# A nanobody against the helical face of a DUF4248 protein

The surface covered by this nanobody was mostly helical, with aromatic side chains, a methionine and threonines on display and loops along its border. It belonged to a DUF4248 domain-containing protein from Bacteroidota. All structures and outcomes here came from computed predictions of the interface, and no affinity was measured.

Target sequence: MLQDEEAYKVKAYYKYELAKMYNVCTKTFSTWIHMYIGELQQFGYTRHTKLLRPEIVRFLFERLGEP

Starting nanobody: QVQLVESGGGLVQAGGSLRLSCVVSGSPPSNIIMGWYRQAPGKQRELVAAINSQDGTSYVDSVKGRFTISKDNAKKTVYLQMNSLKPEDTADYFCNLYPPSRGGPEVWGQGTQVTVSS

Modelled complex:
Amino acid sequence: MLQDEEAYKVKAYYKYELAKMYNVCTKTFSTWIHMYIGELQQFGYTRHTKLLRPEIVRFLFERLGEP
Amino acid sequence: QVQLVESGGGLVQAGGSLRLSCVVSGSPPSNIIMGWYRQAPGKQRELVAAINSQDGTSYVDSVKGRFTISKDNAKKTVYLQMNSLKPEDTADYFCNLYPPSRGGPEVWGQGTQVTVSS
Repeated sequence: MLQDEEAYKVKAYYKYELAKMYNVCTKTFSTWIHMYIGELQQFGYTRHTKLLRPEIVRFLFERLGEP
Repeated sequence: QVQLVESGGGLVQAGGSLRLSCVVSGSPPSNIIMGWYRQAPGKQRELVAAINSQDGTSYVDSVKGRFTISKDNAKKTVYLQMNSLKPEDTADYFCNLYPPSRGGPEVWGQGTQVTVSS
């Protein structure tokens, strides 16, 4: 199964890729990250964003924990 | 170890309100996501609302403005306040705990039925 020793690098990921890493569907993942919508908007995120830039990915790893 | 028990479901007229409760027992990890999901007959289970350990919340569009998720850490309880209920809200409602990054499987409650009559 997924192990703690798997290292997830901070880089750009598509939203669906992160959803898979967290073992949820993309809709659920979107709802989760929108708990932080105020901060995400400061990184240029909109509800149409599909590719998450590294700064967004770093922020999400800090808030959700690494997948 | 960690168990979730929902309560507060029932029969209510359209336009009415209900408050669902989810009591968390055991020793849950820190930094979890709690959510309310629902499943109508013949449909897939869908997320309705989520709350993180820092009280950040998010809702699906169909319930935004009508439902409020909240928690009481002292009572280890997560709530879903449902106002302006519609017949389309009729479903089994489930509380969910998503574990931290190193965690095991999600924890689910057994569900509580909400039936909204016209």

Residues were numbered sequentially along each chain, without an antibody numbering scheme. Each variant was made from, and compared with, the best design up to that point, called the parent.

In the starting model, binder I33 in CDR1 lay against target W32 and M35. From CDR2, binder N52 and S58 met the helical stretch between target T31 and Y36. In CDR3, binder Y98 reached target Y22 and W32, while binder S101 contacted the end of the target chain. The nanobody's framework also took part, with its L47 against target T28 and T31.

## The CDRs around target W32 and M35

The substitution S58→A in CDR2 was predicted to be tolerated, with about the same result as the parent, and was not carried forward. Serine had hydrogen-bonded to the backbone of target T31 and rested against target T31, H34 and M35. Alanine kept that packing without a hydroxyl, which suggested that the hydrogen bond contributed little overall.

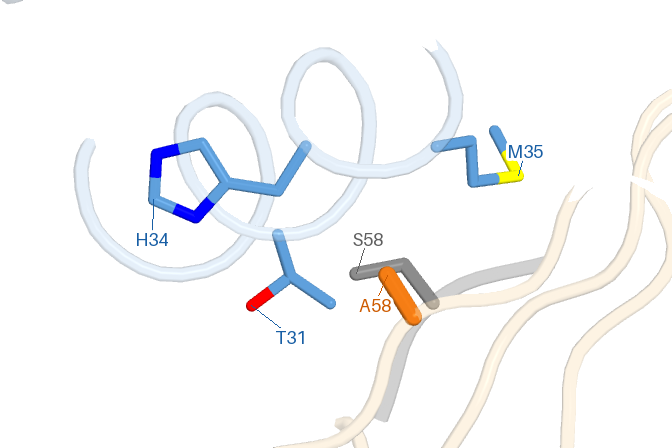
Binder S58→A beside target T31, H34 and M35, with the old side chain in gray, the new one in orange and target residues in blue. Dashes in these pictures mark polar contacts in a single prediction; a bond that most other predictions lack is treated as absent in the text.

In CDR3, Y98→L was predicted to impair binding severely. The tyrosine had leaned on target W32 and formed a hydrogen bond with the backbone of target Y22. The variant could not be placed reliably on the target. Leucine offered neither an aromatic ring nor a hydroxyl, and either loss could have mattered.

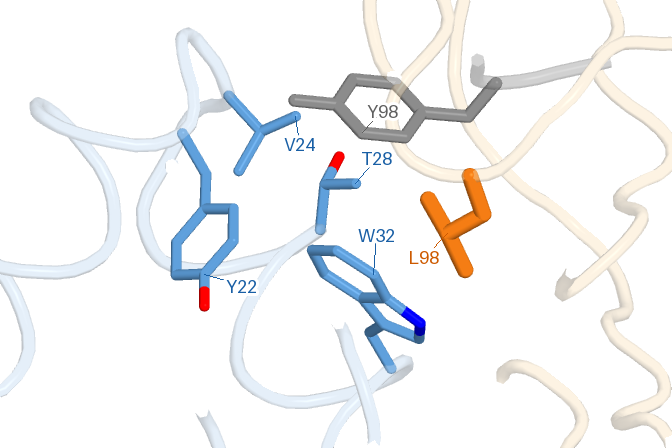
Binder Y98→L with target Y22, V24, T28 and W32.

S58→T was expected to hurt, and the model settled on no dependable binding arrangement. Threonine retained a hydroxyl but added a methyl group close to the backbone, where serine had fitted against target T31, H34 and M35. Since alanine had been tolerated, limited room for a branched side chain seemed the likeliest explanation.

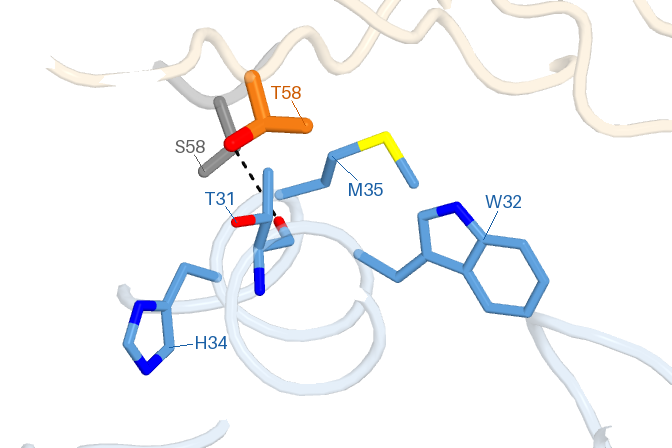
Binder S58→T with target T31, W32, H34 and M35.

The CDR1 substitution I33→M was predicted to destabilize the complex. Isoleucine had nestled against target W32 and M35, whereas the variant's position on the target was uncertain. Both side chains were hydrophobic, so the compact, branched shape of isoleucine may have suited this patch better than a longer, more flexible chain.

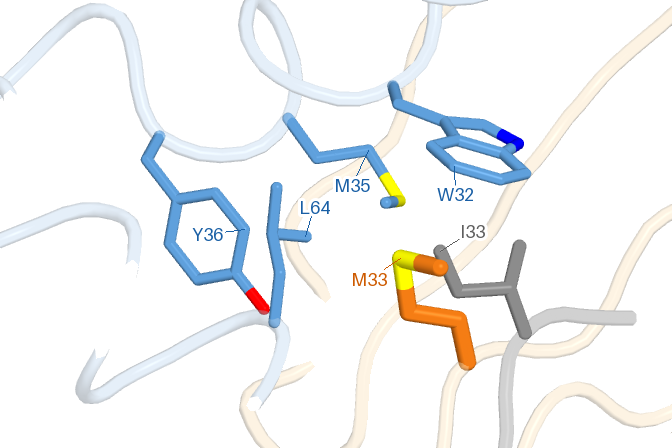
Binder I33→M with target W32, M35, Y36 and L64.

N52→W in CDR2 was predicted to be highly damaging. Asparagine had touched target M35 and Y36 and hydrogen-bonded to the latter. No trustworthy pose emerged with tryptophan, whose large ring was probably hard to accommodate where a short polar group had sat.

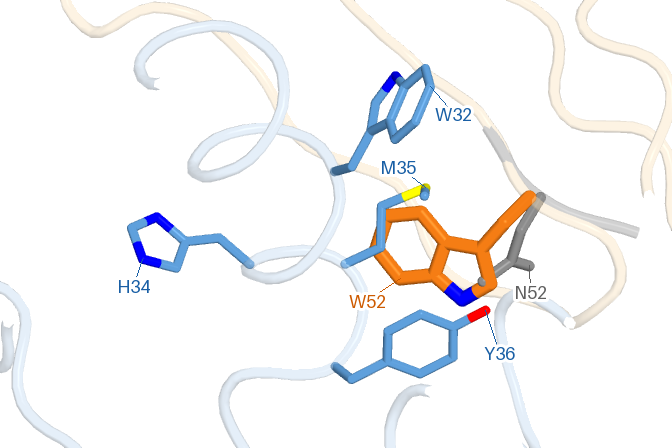
Binder N52→W, laid onto the parent's pose, with target W32, H34, M35 and Y36.

The pair G56→N/G104→R was predicted to improve binding, and this variant became the parent. In CDR2, glycine 56 had only grazed target M35, and asparagine supplied a side chain that rested against it. Binder position 104 in CDR3 made no persistent target contact before or after. The added packing was a plausible explanation, but neither substitution was tested alone.

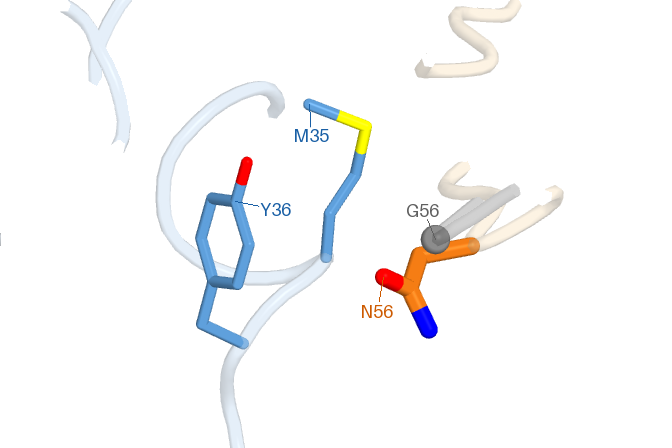
Binder G56→N with target M35 and Y36.

On this new parent, I33→N/N56→L was expected to hurt greatly. The variant had no reliable placement. It put a polar amide where isoleucine had covered target W32 and M35, and a hydrophobic side chain where asparagine had met target M35. Poorer coverage of that nonpolar patch was a reasonable suspicion, although the effects of the two substitutions could not be separated.

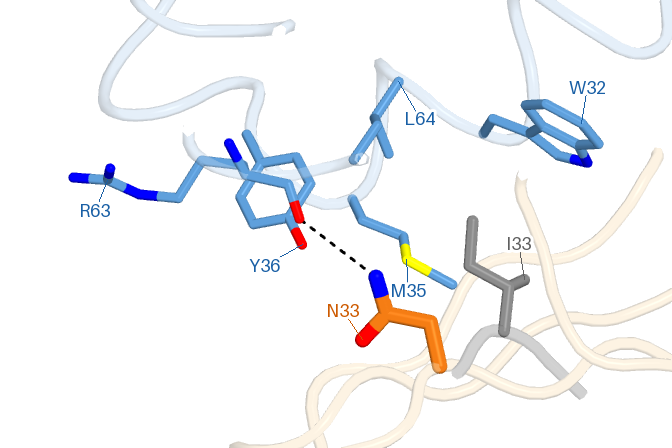
Binder I33→N with target W32, M35, Y36, R63 and L64.

Y98→L, now made in the parent carrying N56 and R104, was again predicted to be very damaging. This time the nanobody adopted a different pose, with leucine against target T31 and W32. The tyrosine's packing and backbone hydrogen bond with target Y22 were gone. Binder Y98 thus appeared to help set the nanobody's orientation, a role that hydrophobic contact with target W32 alone did not fill.

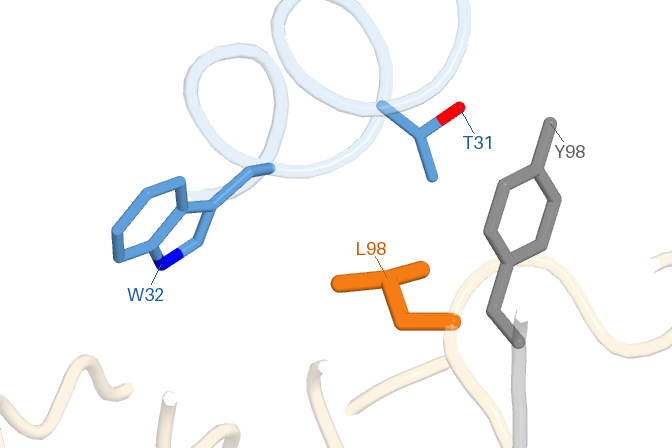
Binder Y98→L with target T31 and W32, the parent laid onto the variant's pose.

## CDR3 at the target's chain ends, and CDR2 at target Y36

R102→L in CDR3 was predicted to impair binding. Arginine had hydrogen-bonded to target Y8 and lain against both Y8 and the target's terminal P67. Leucine kept only a glancing contact with P67, probably because it lacked the reach and hydrogen-bond donors of arginine.

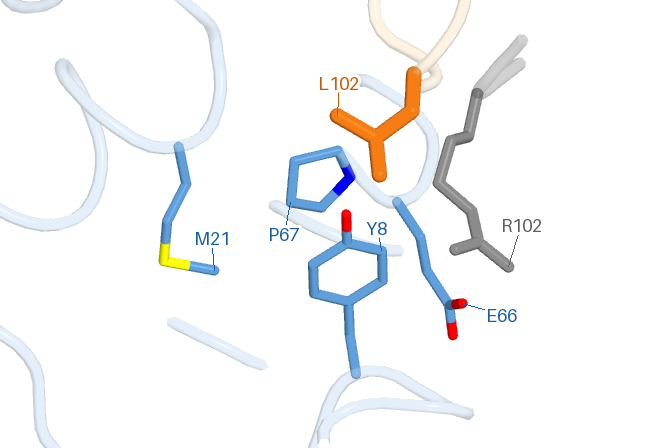
Binder R102→L with target Y8, M21, E66 and P67.

In CDR2, N52→D was predicted to stabilize the complex and was carried forward. In the parent, asparagine had touched target M35 and hydrogen-bonded to target Y36. Aspartate preserved both interactions and also settled against Y36, as did nearby binder N56. With almost the same size as the amide, its carboxylate may have been a better acceptor for the tyrosine hydroxyl, drawing the loop closer.

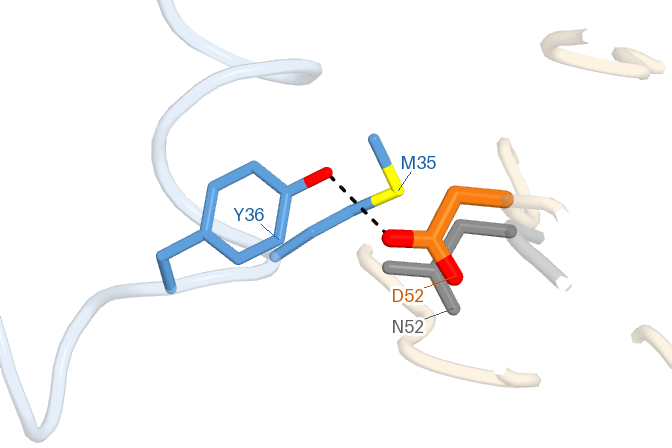
Binder N52→D with target M35 and Y36.

Together, N56→S/R102→L were predicted to destabilize the complex substantially. Serine still contacted target M35 and Y36, as asparagine had. Arginine, which in this parent hydrogen-bonded to the backbones of target E6 and P67, gave way to a leucine with no lasting target contact. Binder Y98 gained packing against target Y22, evidently without compensating. The result agreed with that of R102→L alone, but the serine's share remained unknown.

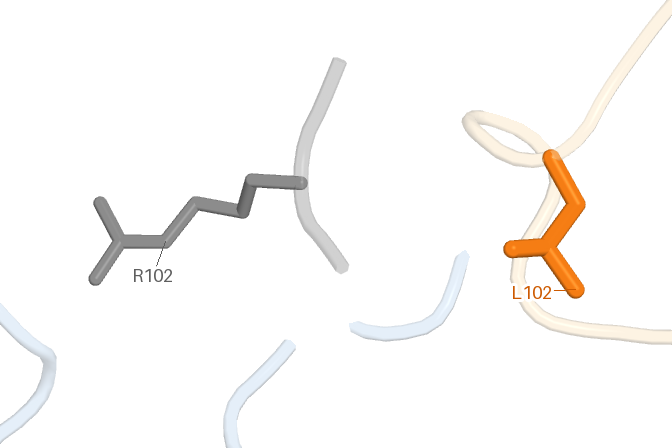
Binder R102→L, with the parent laid onto the variant's pose and no target residue near enough to be drawn.

The variant D52→E/R102→T was expected to hurt badly, and its binding arrangement could not be modelled with confidence. Glutamate kept the charge of aspartate but extended it by a methylene, possibly too far for the hydrogen bond to target Y36. Threonine was probably too short to replace arginine's bonds to the backbones of target E6 and P67. Either substitution, or both, could have been responsible.

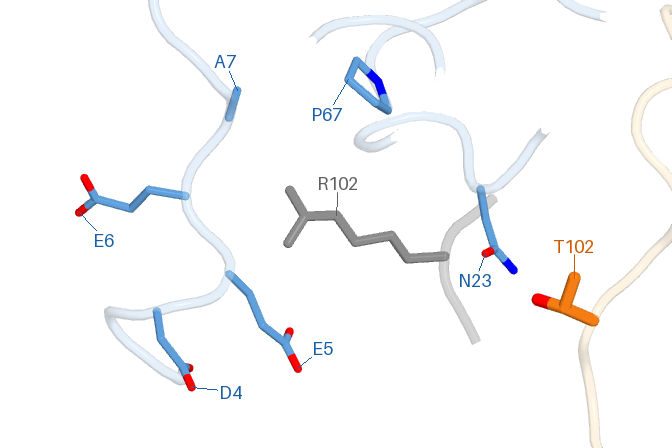
Binder R102→T, laid onto the parent's pose, with target D4, E5, E6, A7, N23 and P67.

## CDR1, CDR3 and the surface around target Y22

P28→I in CDR1 was predicted to be damaging. Neither side chain had a sustained contact with the target, yet hydrogen bonds disappeared elsewhere: those from binder Y98 to the backbone of target Y22 and from binder R102 to the backbone of target E6. Direct contacts did not explain this, though proline may have maintained a loop shape that supported CDR3.

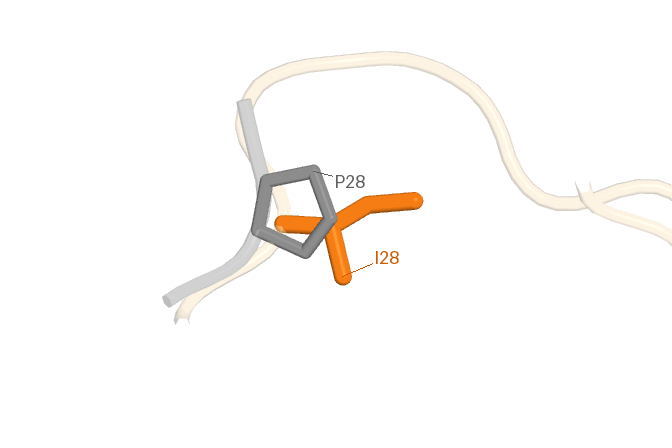
Binder P28→I, with no target residue close enough to be shown.

The CDR3 substitution P100→F was predicted to be advantageous and gave the next parent. Proline had merely brushed target E66, whereas phenylalanine lay against target Y22, W32 and L64, a nonpolar group well suited to an aromatic ring. Binder N31 also gained a hydrogen bond to the backbone of target L64. Binder R102 lost its bond to target E6 and its packing against target P67, but the new interactions apparently outweighed those at the chain ends.

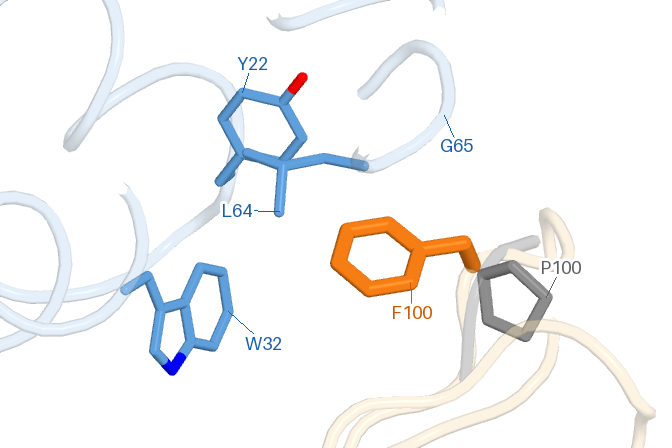
Binder P100→F with target Y22, W32, L64 and G65.

## CDR2 along the target helix

S58→Y was predicted to impair binding sharply. The parent's serine had sat against target T31 and M35, bonded to the T31 backbone, while the tyrosine variant found no convincing pose. Taken with the alanine and threonine variants, this pointed to a tight site where small size mattered more than a hydroxyl.

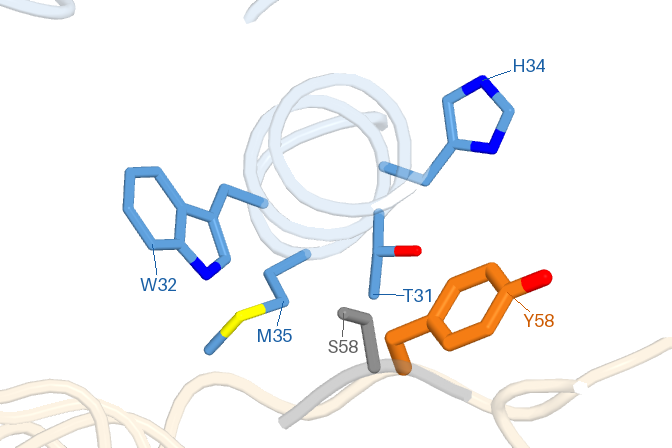
Binder S58→Y with target T31, W32, H34 and M35.

With D52→L, the complex was predicted to be strongly destabilized. Leucine still touched target M35 but lost aspartate's packing and hydrogen bond with target Y36. The bond between binder N31 and the backbone of target L64 also vanished. Despite its largely nonpolar neighbors, this position seemed to need a short polar partner for the tyrosine hydroxyl.

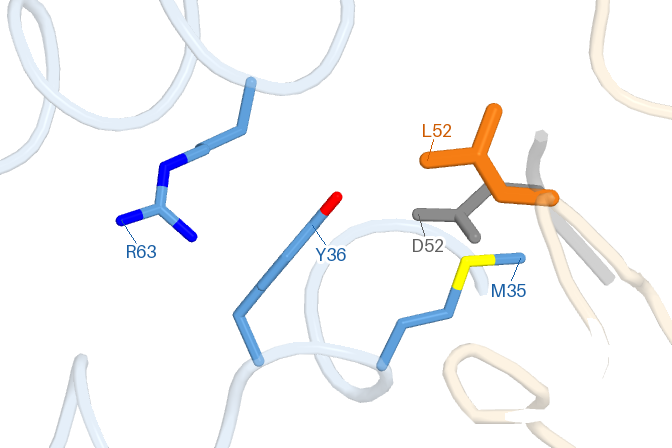
Binder D52→L with target M35, Y36 and R63.

N56→G/R102→P was expected to hurt severely. Glycine gave up asparagine's packing against target M35 and Y36, leaving only a faint touch on M35, and a salt bridge between binder framework E46 and target K27 was lost. Binder position 102 had no stable target contact as either arginine or proline, although proline could have altered the shape of CDR3. The loss could not be assigned to either substitution alone.

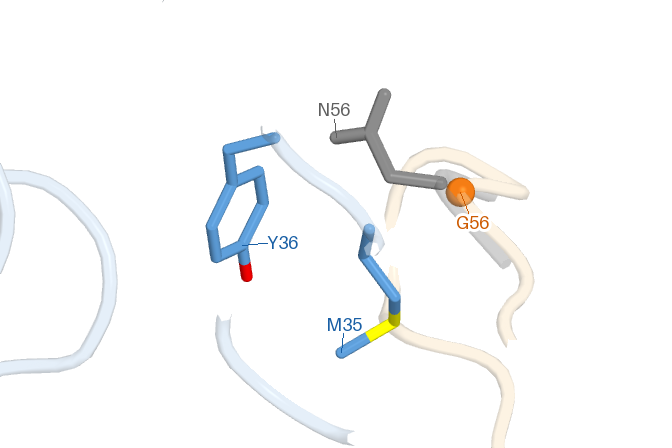
Binder N56→G with target M35 and Y36.

## The whole interface

The best design carried N52→D/G56→N/P100→F/G104→R. It was predicted to bind far better than the starting nanobody, and its interface was modelled with confidence.

Final nanobody: QVQLVESGGGLVQAGGSLRLSCVVSGSPPSNIIMGWYRQAPGKQRELVAAIDSQDNTSYVDSVKGRFTISKDNAKKTVYLQMNSLKPEDTADYFCNLYPFSRGRPEVWGQGTQVTVSS

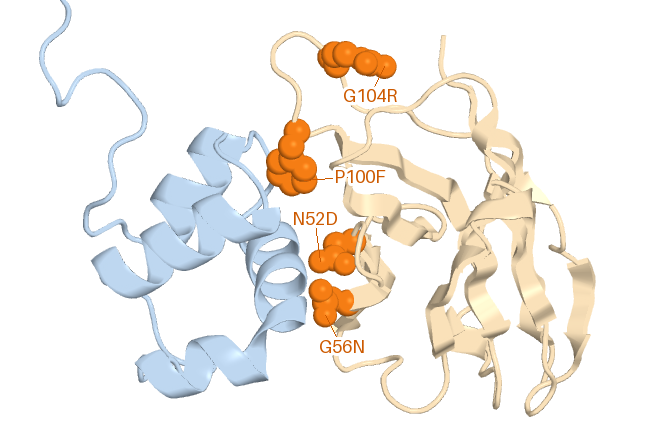
The final complex, with the target in pale blue, the binder in pale orange and side chains that differ from the start as orange spheres.

The predictions favored a binder that covered the target's nonpolar patch with well-fitted side chains: a compact isoleucine at position 33 against target W32 and M35, a tyrosine at 98 linking target W32 to the Y22 backbone, and a phenylalanine at 100 against target Y22, W32 and L64. In CDR2 they favored short residues, with aspartate at 52 bonding to target Y36 and serine or alanine at 58. Asparagine at 56 added contact with target M35 and Y36, although it was only ever changed alongside another position, as was the binder's noncontacting position 104. Binder N31, E46 and L47 made supporting contacts that were never tested by substitution.

The predictions disfavored branching or bulk at binder position 58, large or nonpolar residues at 52, methionine at 33 and leucine at 98. They also argued for caution away from the center of the interface, favoring proline over isoleucine at 28 and, at least while it reached the target's chain ends, arginine over leucine at 102.